# An Antibody Fv Against a Trametes Cupin Protein

A lone leucine stood out among the polar loops and acidic helical residues of this site on a cupin type-2 domain-containing protein from Trametes. All structures and binding effects described here were computed, not measured in a laboratory.

Target sequence: MARFQPNTQPPKGFAIFRNIQELASESDKFRRVVWTGTHSQFVIMTVPVGGEIGQETHTVDQHLFFLSGKGQAIQDGTQTNEIHPGDLVIVPAGTLHNFKNLGPTPLIVATIYAPAEHKADTVHDSLEQGEKLEEEGKDEPPSWAKAK

Starting Fv: VH: DVQLQESGPSLVKPSQTLSLTCSVTGDKRRVLVLSWIRKFPGNRLEYMGYVTFNGNTLYNPSLKSRISITRDTSKNQYYLDLNSVTTEDTATYYCANYKLKYWGQGTLVTVSA VL: DIVLTQSPATLSVTPGNSVSLSCRASQSIGNNLHWYQQKSHESPRLLIKYASLRLSGIPSRFSGSGSGTDFTLSINSVETEDFGMYFCQQSRNSPYTFGGGTKLEIK

Co-folded model of the target and the binder:
């Protein structure tokens, strides 16, 4: 049975994801969309050792729940904070941000965009592949999930 | 598609403030962080700093006390002020988005007596 | 500050030939190295990001390689429209810095 089956149509009821730490740890992809609603999107990320999420800004809010590993949150290119399992970082729309993996193991993140940022079935193998797909317009959220 | 355009005086006297405007038109979502870059005679490029959508700034330490980058979101305009200029500030000034993909056409500013 | 040293400063080439442009960083920057072209009276044009990822609309004769401290931009079968300045830029540390440029000119 496929472990990840993201919906590509508007959901009609709530979804249950049991033990999200185990779920997120089973993906080795840099970014994988798990669920997309009309107002938010649930995504899991694995940041490799020595890697980063990438310095960026977006027009949506993002909540990042750090599940495993040791990270560094970077606000506006200058303010840094160490991040550990159990921490939550909330990035308001428009904020320049990055997250680096500081530890010897993958940085595992469950994250929510509000509203959706990515295509409903997005899988990015790496930061670099993801940026290329975004540049090519191949990572847009569904029309029913876009900000109004 | 997004377009950036620099405007301002082409000649500034030493010790004065150099003031430039960057106007953004088109798809403004592609420019949430606005950067200023300058190119000196002799082709040296210097990243000057940026302002974020939320108004936060980062400045090159070499310009620290002289530079101010601000914005007016209602006009989709961004501003560069560089105080106490000298002839060494003569350069072509560009605005660009954070990832340096979308650039203005550049404006040459000469600082001379 | 991370210093980027580009070589050669000027490269003369006959159209149809291939060239390589070098960029060396003063410390490791991973793959955080980007390449720009600037022709006379134009703004810089981003060609390659993250050392090797060519942007949409950039001809396939352009390619980038390297990681850490040593990076190369290659142009296979140079065309007359390729002449101009080429700059590398690092995004590993603030402030971002640029190399001194390589001028590609007709031989």
């Amino acid at each position: 049975m496929a472990r990840f089956q993201p919906n590509t149509q508007p959901p009609k009821g709530f979804a249950i994801f049991r033990n999200i730490q185990e779920l997120a740890s089973e993906s080795d992809k840099f970014r994988r969309v798990v669920w997309t609603g009309t107002h938010s999107q649930f995504v899991i990320m694995t940041v490799p050792v020595g890697g980063e999420i990438g310095q960026e800004t977006h027009t949506v809010d993002q909540h990042l729940f750090f599940l495993s590993g040791k990270g560094q949150a970077i606000q506006d290119g200058t303010q840094t904070n160490e991040i550990h399992p159990g921490d939550l970082v909330i990035v308001p729309a428009g904020t320049l941000h990055n997250f680096k993996n500081l530890g010897p193991t993958p940085l595992i993140v469950a994250t929510i965009y509000a509203p959706a940022e990515h295509k409903a079935d997005t899988v990015h193998d790496s930061l670099e592949q993801g940026e290329k797909l975004e540049e090519e317009g191949k990572d847009e959220p569904p029309s029913w999930a876009k900000a109004k | 598609d997004v377009q950036l355009q620099e405007s301002g005086p082409s000649l500034v006297k030493p010790s004065q403030t150099l003031s430039l405007t960057c106007s953004v038109t088109g798809d403004k979502r592609r420019v949430l962080v606005l950067s200023w870059i300058r190119k000196f005679p002799g082709n040296r490029l210097e990243y000057m700093g940026y302002v974020t959508f939320n108004g936060n700034t980062l400045y090159n330490p070499s310009l620290k006390s002289r530079i101010s980058i601000t914005r007016d979101t209602s006009k989709n305009q961004y501003y560069l002020d560089l105080n106490s200029v000298t002839t060494e500030d003569t350069a072509t000034y560009y605005c660009a988005n954070y990832k340096l993909k979308y650039w203005g056409q550049g404006t040459l500013v000469t600082v001379s007596a | 500050d991370i210093v980027l040293t580009q070589s050669p400063a000027t490269l003369s080439v006959t159209p149809g030939n291939s060239v390589s442009l070098s960029c060396r960083a003063s410390q490791s920057i991973g793959n955080n190295l980007h390449w720009y072209q600037q022709k006379s009276h134009e703004s810089p044009r981003l060609l390659i990001k993250y050392a090797s990822l060519r942007l949409s609309g950039i001809p396939s004769r352009f390619s980038g390689s390297g990681s850490g401290t040593d990076f190369t931009l290659s142009i296979n079968s140079v065309e007359t429209e390729d002449f101009g300045m080429y700059f590398c830029q690092q995004s590993r540390n603030s402030p971002y810095t640029f190399g001194g440029g390589t001028k590609l000119e007709i031989k």

Binder residues carry the prefix H: (heavy chain) or L: (light chain), and target residues have none. Numbering is sequential along each chain.

At the start, the heavy chain surrounded that leucine, L96, with H:V33, H:Y50, H:T52 and H:Y98, while the light chain met the helical glutamates E128 and E131. Each trial edited the best design so far, called the parent.

## Trial 1: H:K99->H

H:K99->H, in CDR-H3, was predicted to render the binder far less potent than the parent. The lysine had formed a salt bridge with E131. Histidine, shorter and mostly neutral, probably could not replace it, though the variant gave no reliable pose to confirm this. The lysine stayed.

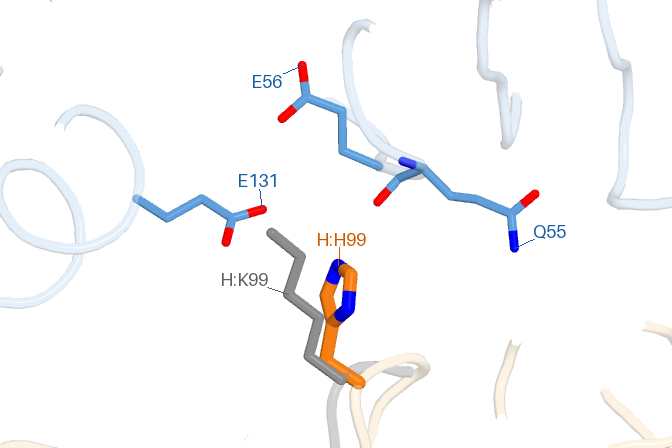
H:K99->H, with the old side chain in gray, the new one in orange, and target residues Q55, E56 and E131 in blue. The close-ups each come from a single predicted structure, whose polar contacts are dashed; the text counts only contacts that most of the models share.

## Trial 2: L:R54->L

The model said L:R54->L, in CDR-L2, left the interface about as strong as before. Arginine had only grazed K132. Leucine hydrogen-bonded to it through the backbone, and neighboring L:L53 also settled against K132. These contacts brought no evident advantage, and the edit was dropped.

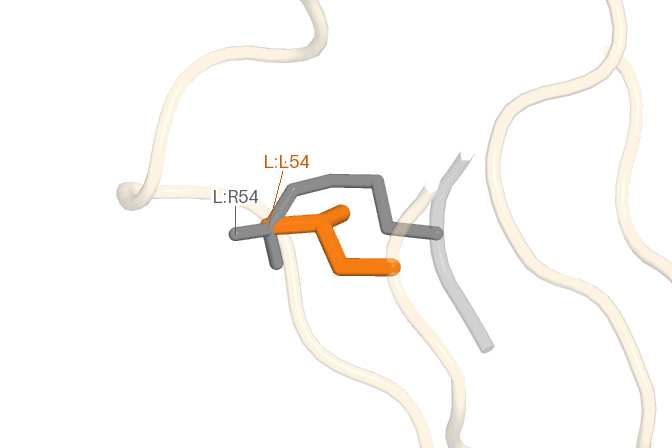
L:R54->L, with no target residue near enough to be drawn.

## Trial 3: L:N31->T

Predicted binding strength for the L:N31->T variant seemed level with the parent's. This CDR-L1 asparagine had hydrogen-bonded to E128, which the shorter threonine scarcely reached. L:Y50 also lost its hydrogen bond to E131. Both bonds may have been worth little, as is common where water competes for polar groups. The parent stood.

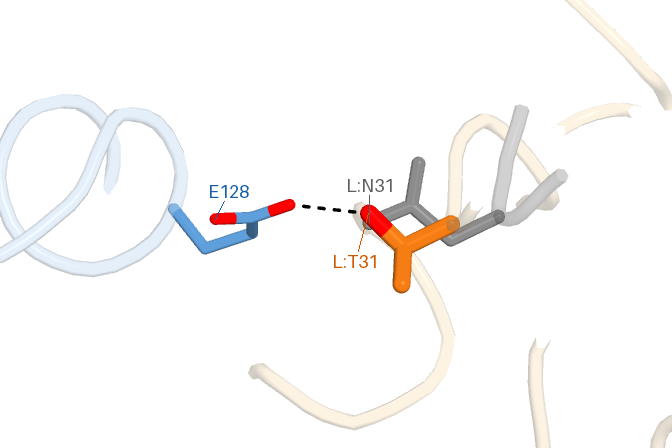
L:N31->T beside target residue E128.

## Trial 4: H:V33->I

In silico, H:V33->I in CDR-H1 lowered affinity sharply. Valine had rested against T57 and L96, whereas the isoleucine variant could not be placed with confidence. Isoleucine adds just one carbon, which suggested that this spot beside L96 had no room to spare. Valine was retained.

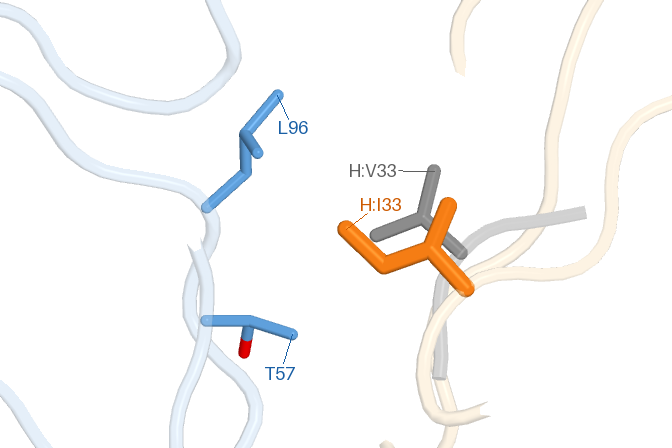
H:V33->I with target residues T57 and L96.

## Trial 5: H:Y98->K

H:Y98->K, in CDR-H3, was expected to make the binder less potent than the parent. Tyrosine had hydrogen-bonded to Q55 and lain against both Q55 and L96. The variant's pose was uncertain, but a flexible, charged side chain plausibly made a poor neighbor for the nonpolar L96. The edit was discarded.

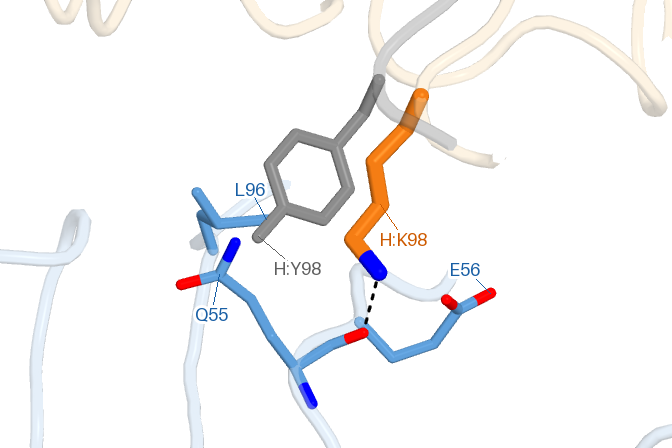
H:Y98->K with target residues Q55, E56 and L96.

## Trial 6: L:L53->I

According to the model, L:L53->I in CDR-L2 strengthened the interface. Leucine had leaned on E128, while isoleucine met K132, a helical turn along. Nearby, L:L55 gained packing against E135, and L:S56 gained hydrogen bonds to it. L:Y50 gave up its contact with E128 and its hydrogen bond to E131. Branching closer to the backbone may have seated the loop more favorably along the helix. This variant became the parent.

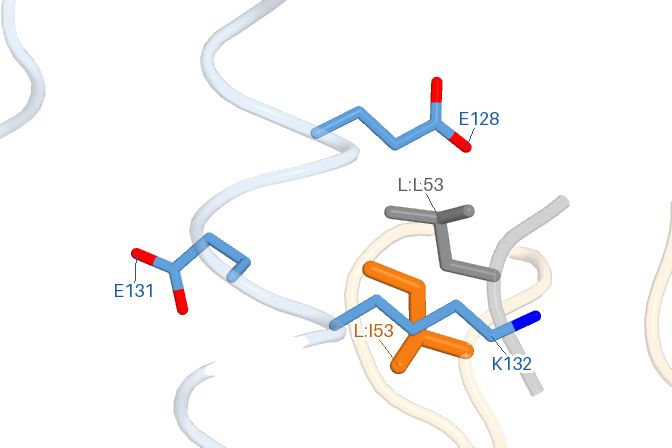
L:L53->I with target residues E128, E131 and K132.

## Trial 7: L:G30->K

Computed binding strength for the L:G30->K variant appeared higher than the parent's. The CDR-L1 glycine had made no lasting contact, but lysine reached the backbone of G50 and hydrogen-bonded to it. Elsewhere, L:R92 gained a salt bridge with E52 and L:I53 touched E135, while H:K101 lost a salt bridge with E135. A long, positive donor probably suited this acidic surface. The edit was carried forward.

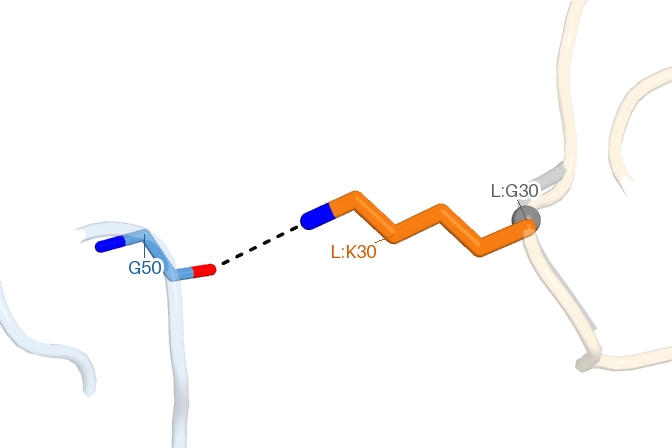
L:G30->K beside target residue G50.

## Trial 8: H:T52->H

In silico, H:T52->H in CDR-H2 caused a large drop in affinity. Threonine had fitted against D76 and L96 and hydrogen-bonded to D76. No dependable pose emerged with histidine, whose ring was probably too bulky for the space between them. The parent was unchanged.

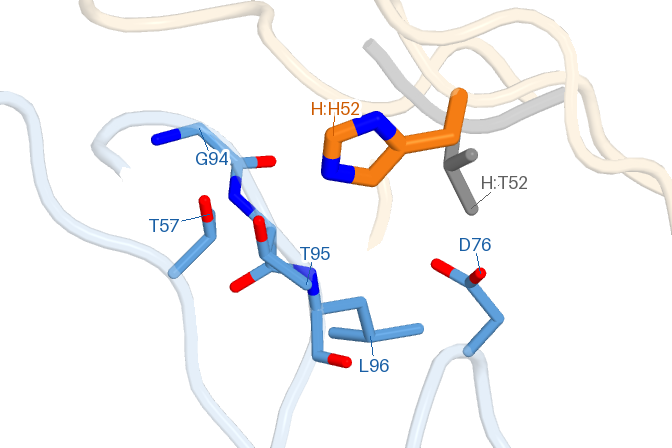
H:T52->H laid onto the parent's pose, with target residues T57, D76, G94, T95 and L96.

## Trial 9: L:S94->N

L:S94->N, in CDR-L3, was predicted to leave the binder about as potent as the parent. Serine had no persistent contact with the target, and asparagine merely brushed G77. The position seemed too peripheral for this polar exchange to matter, and serine stayed.

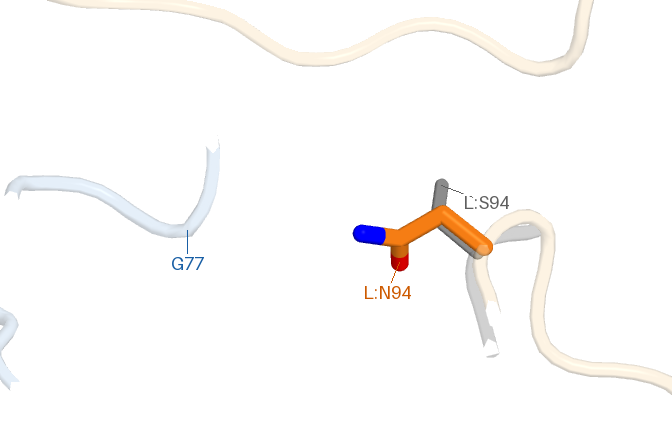
L:S94->N near target residue G77.

## Trial 10: H:L32->I

The model indicated that H:L32->I, in CDR-H1, weakened the interface. Leucine had covered T57, H58 and G94 of the target. Isoleucine kept G94 but exchanged the other two for T59. Since the side chains are isomers, shape was the likely cause, with leucine following this loop more closely. The edit was not kept.

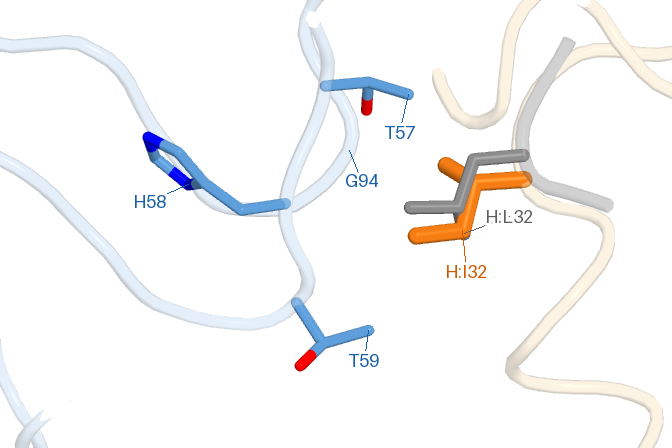
H:L32->I with target residues T57, H58, T59 and G94.

## Trial 11: H:N56->A

Modelled binding for the H:N56->A variant looked stronger than for the parent. The CDR-H2 asparagine had both touched D76 and hydrogen-bonded to it, and alanine kept only the packing. The contacts alone did not explain the gain; perhaps the bond had not repaid the cost of stripping water from the amide. Alanine joined the parent.

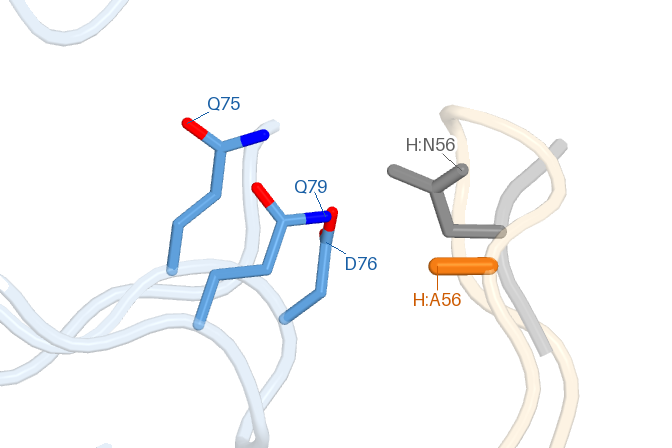
H:N56->A with target residues Q75, D76 and Q79.

## Trial 12: L:S56->D

In silico, L:S56->D in CDR-L2 reduced affinity. Serine had hydrogen-bonded to E135 through both its backbone and its hydroxyl, whereas aspartate kept only the bond from its backbone. Replacing a donor with a negative charge beside a glutamate probably accounted for the loss. Serine remained.

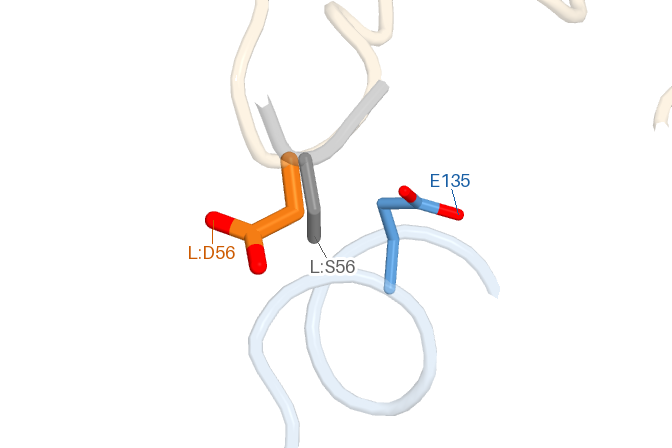
L:S56->D beside target residue E135.

## Trial 13: H:N54->H and H:Y98->L

Together, H:N54->H in CDR-H2 and H:Y98->L in CDR-H3 were predicted to render the binder more potent than the parent. Asparagine had only skimmed Q75, D76 and T95. Histidine lay against T95 and hydrogen-bonded to it and to the backbone of A93. Leucine gave up tyrosine's contacts with Q55 but preserved nonpolar packing against L96, which may explain why it was tolerated where lysine was not.

Meanwhile, H:L32 gained contact with target H58, and H:T52 lost its hold on D76. Neither edit was tested alone, so the credit belonged to the pair, and both were kept.

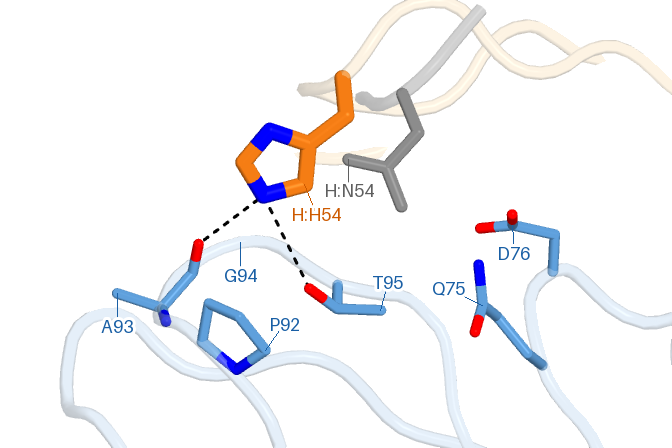
H:N54->H with target residues Q75, D76, A93 and T95 among its neighbors.

## Trial 14: H:R29->A and H:T52->A

The model said H:R29->A in CDR-H1, combined with H:T52->A in CDR-H2, weakened the interface. Arginine had rested on T59 and threonine on L96, and the alanines hardly reached those partners. Lost packing was the likely cause, though the two effects could not be separated. Neither edit was adopted.

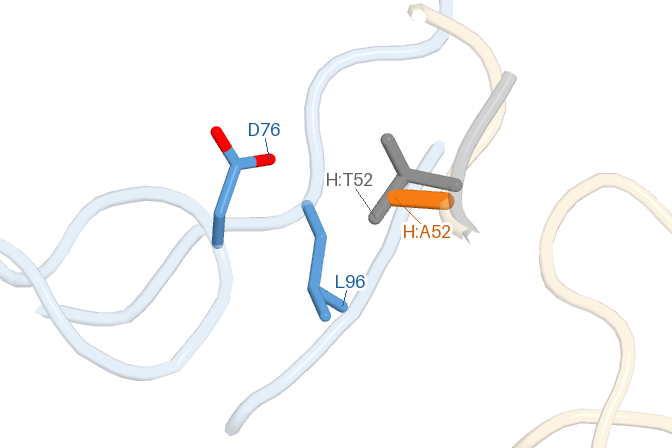
H:T52->A with target residues D76 and L96.

## The Best Design

The best design came from trial 13 and was predicted to bind far better than the start, with a confidently modelled interface. It carried L:L53->I, L:G30->K, H:N56->A, H:N54->H and H:Y98->L.

Final Fv: VH: DVQLQESGPSLVKPSQTLSLTCSVTGDKRRVLVLSWIRKFPGNRLEYMGYVTFHGATLYNPSLKSRISITRDTSKNQYYLDLNSVTTEDTATYYCANLKLKYWGQGTLVTVSA VL: DIVLTQSPATLSVTPGNSVSLSCRASQSIKNNLHWYQQKSHESPRLLIKYASIRLSGIPSRFSGSGSGTDFTLSINSVETEDFGMYFCQQSRNSPYTFGGGTKLEIK

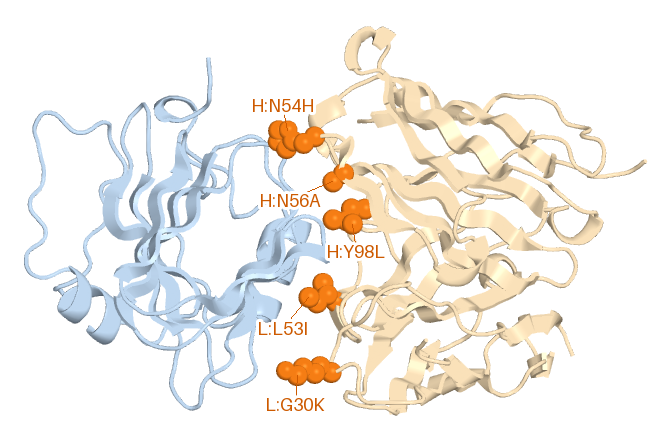
The final complex, with the target in pale blue, the binder in pale orange, and side chains that differ from the start as orange spheres.

## What This Target Wants

The predictions favored a closely fitted, uncharged collar around L96, formed by H:V33, H:Y50, H:T52 and H:L98. On the neighboring loops, they favored leucine at H:32 against T57 and H58, and a small alanine at H:56 beside D76. Histidine at H:54, bonding to A93 and T95, was favored in combination with H:L98.

Along the helix, they favored a beta-branched isoleucine at L:53 and a hydroxyl donor at L:56, while L:K49 and H:K101 paired with glutamates. At L:30, they preferred a lysine long enough to reach G50.

They disfavored added bulk at H:33 or H:52, lysine at H:98, an acid facing E135, and trimming H:R29 and H:T52 together. Histidine in place of H:K99 also fared poorly, although that lysine's salt bridge was absent from the final model. Overall, the predictions rewarded close fit and compatible charge more consistently than they rewarded individual hydrogen bonds.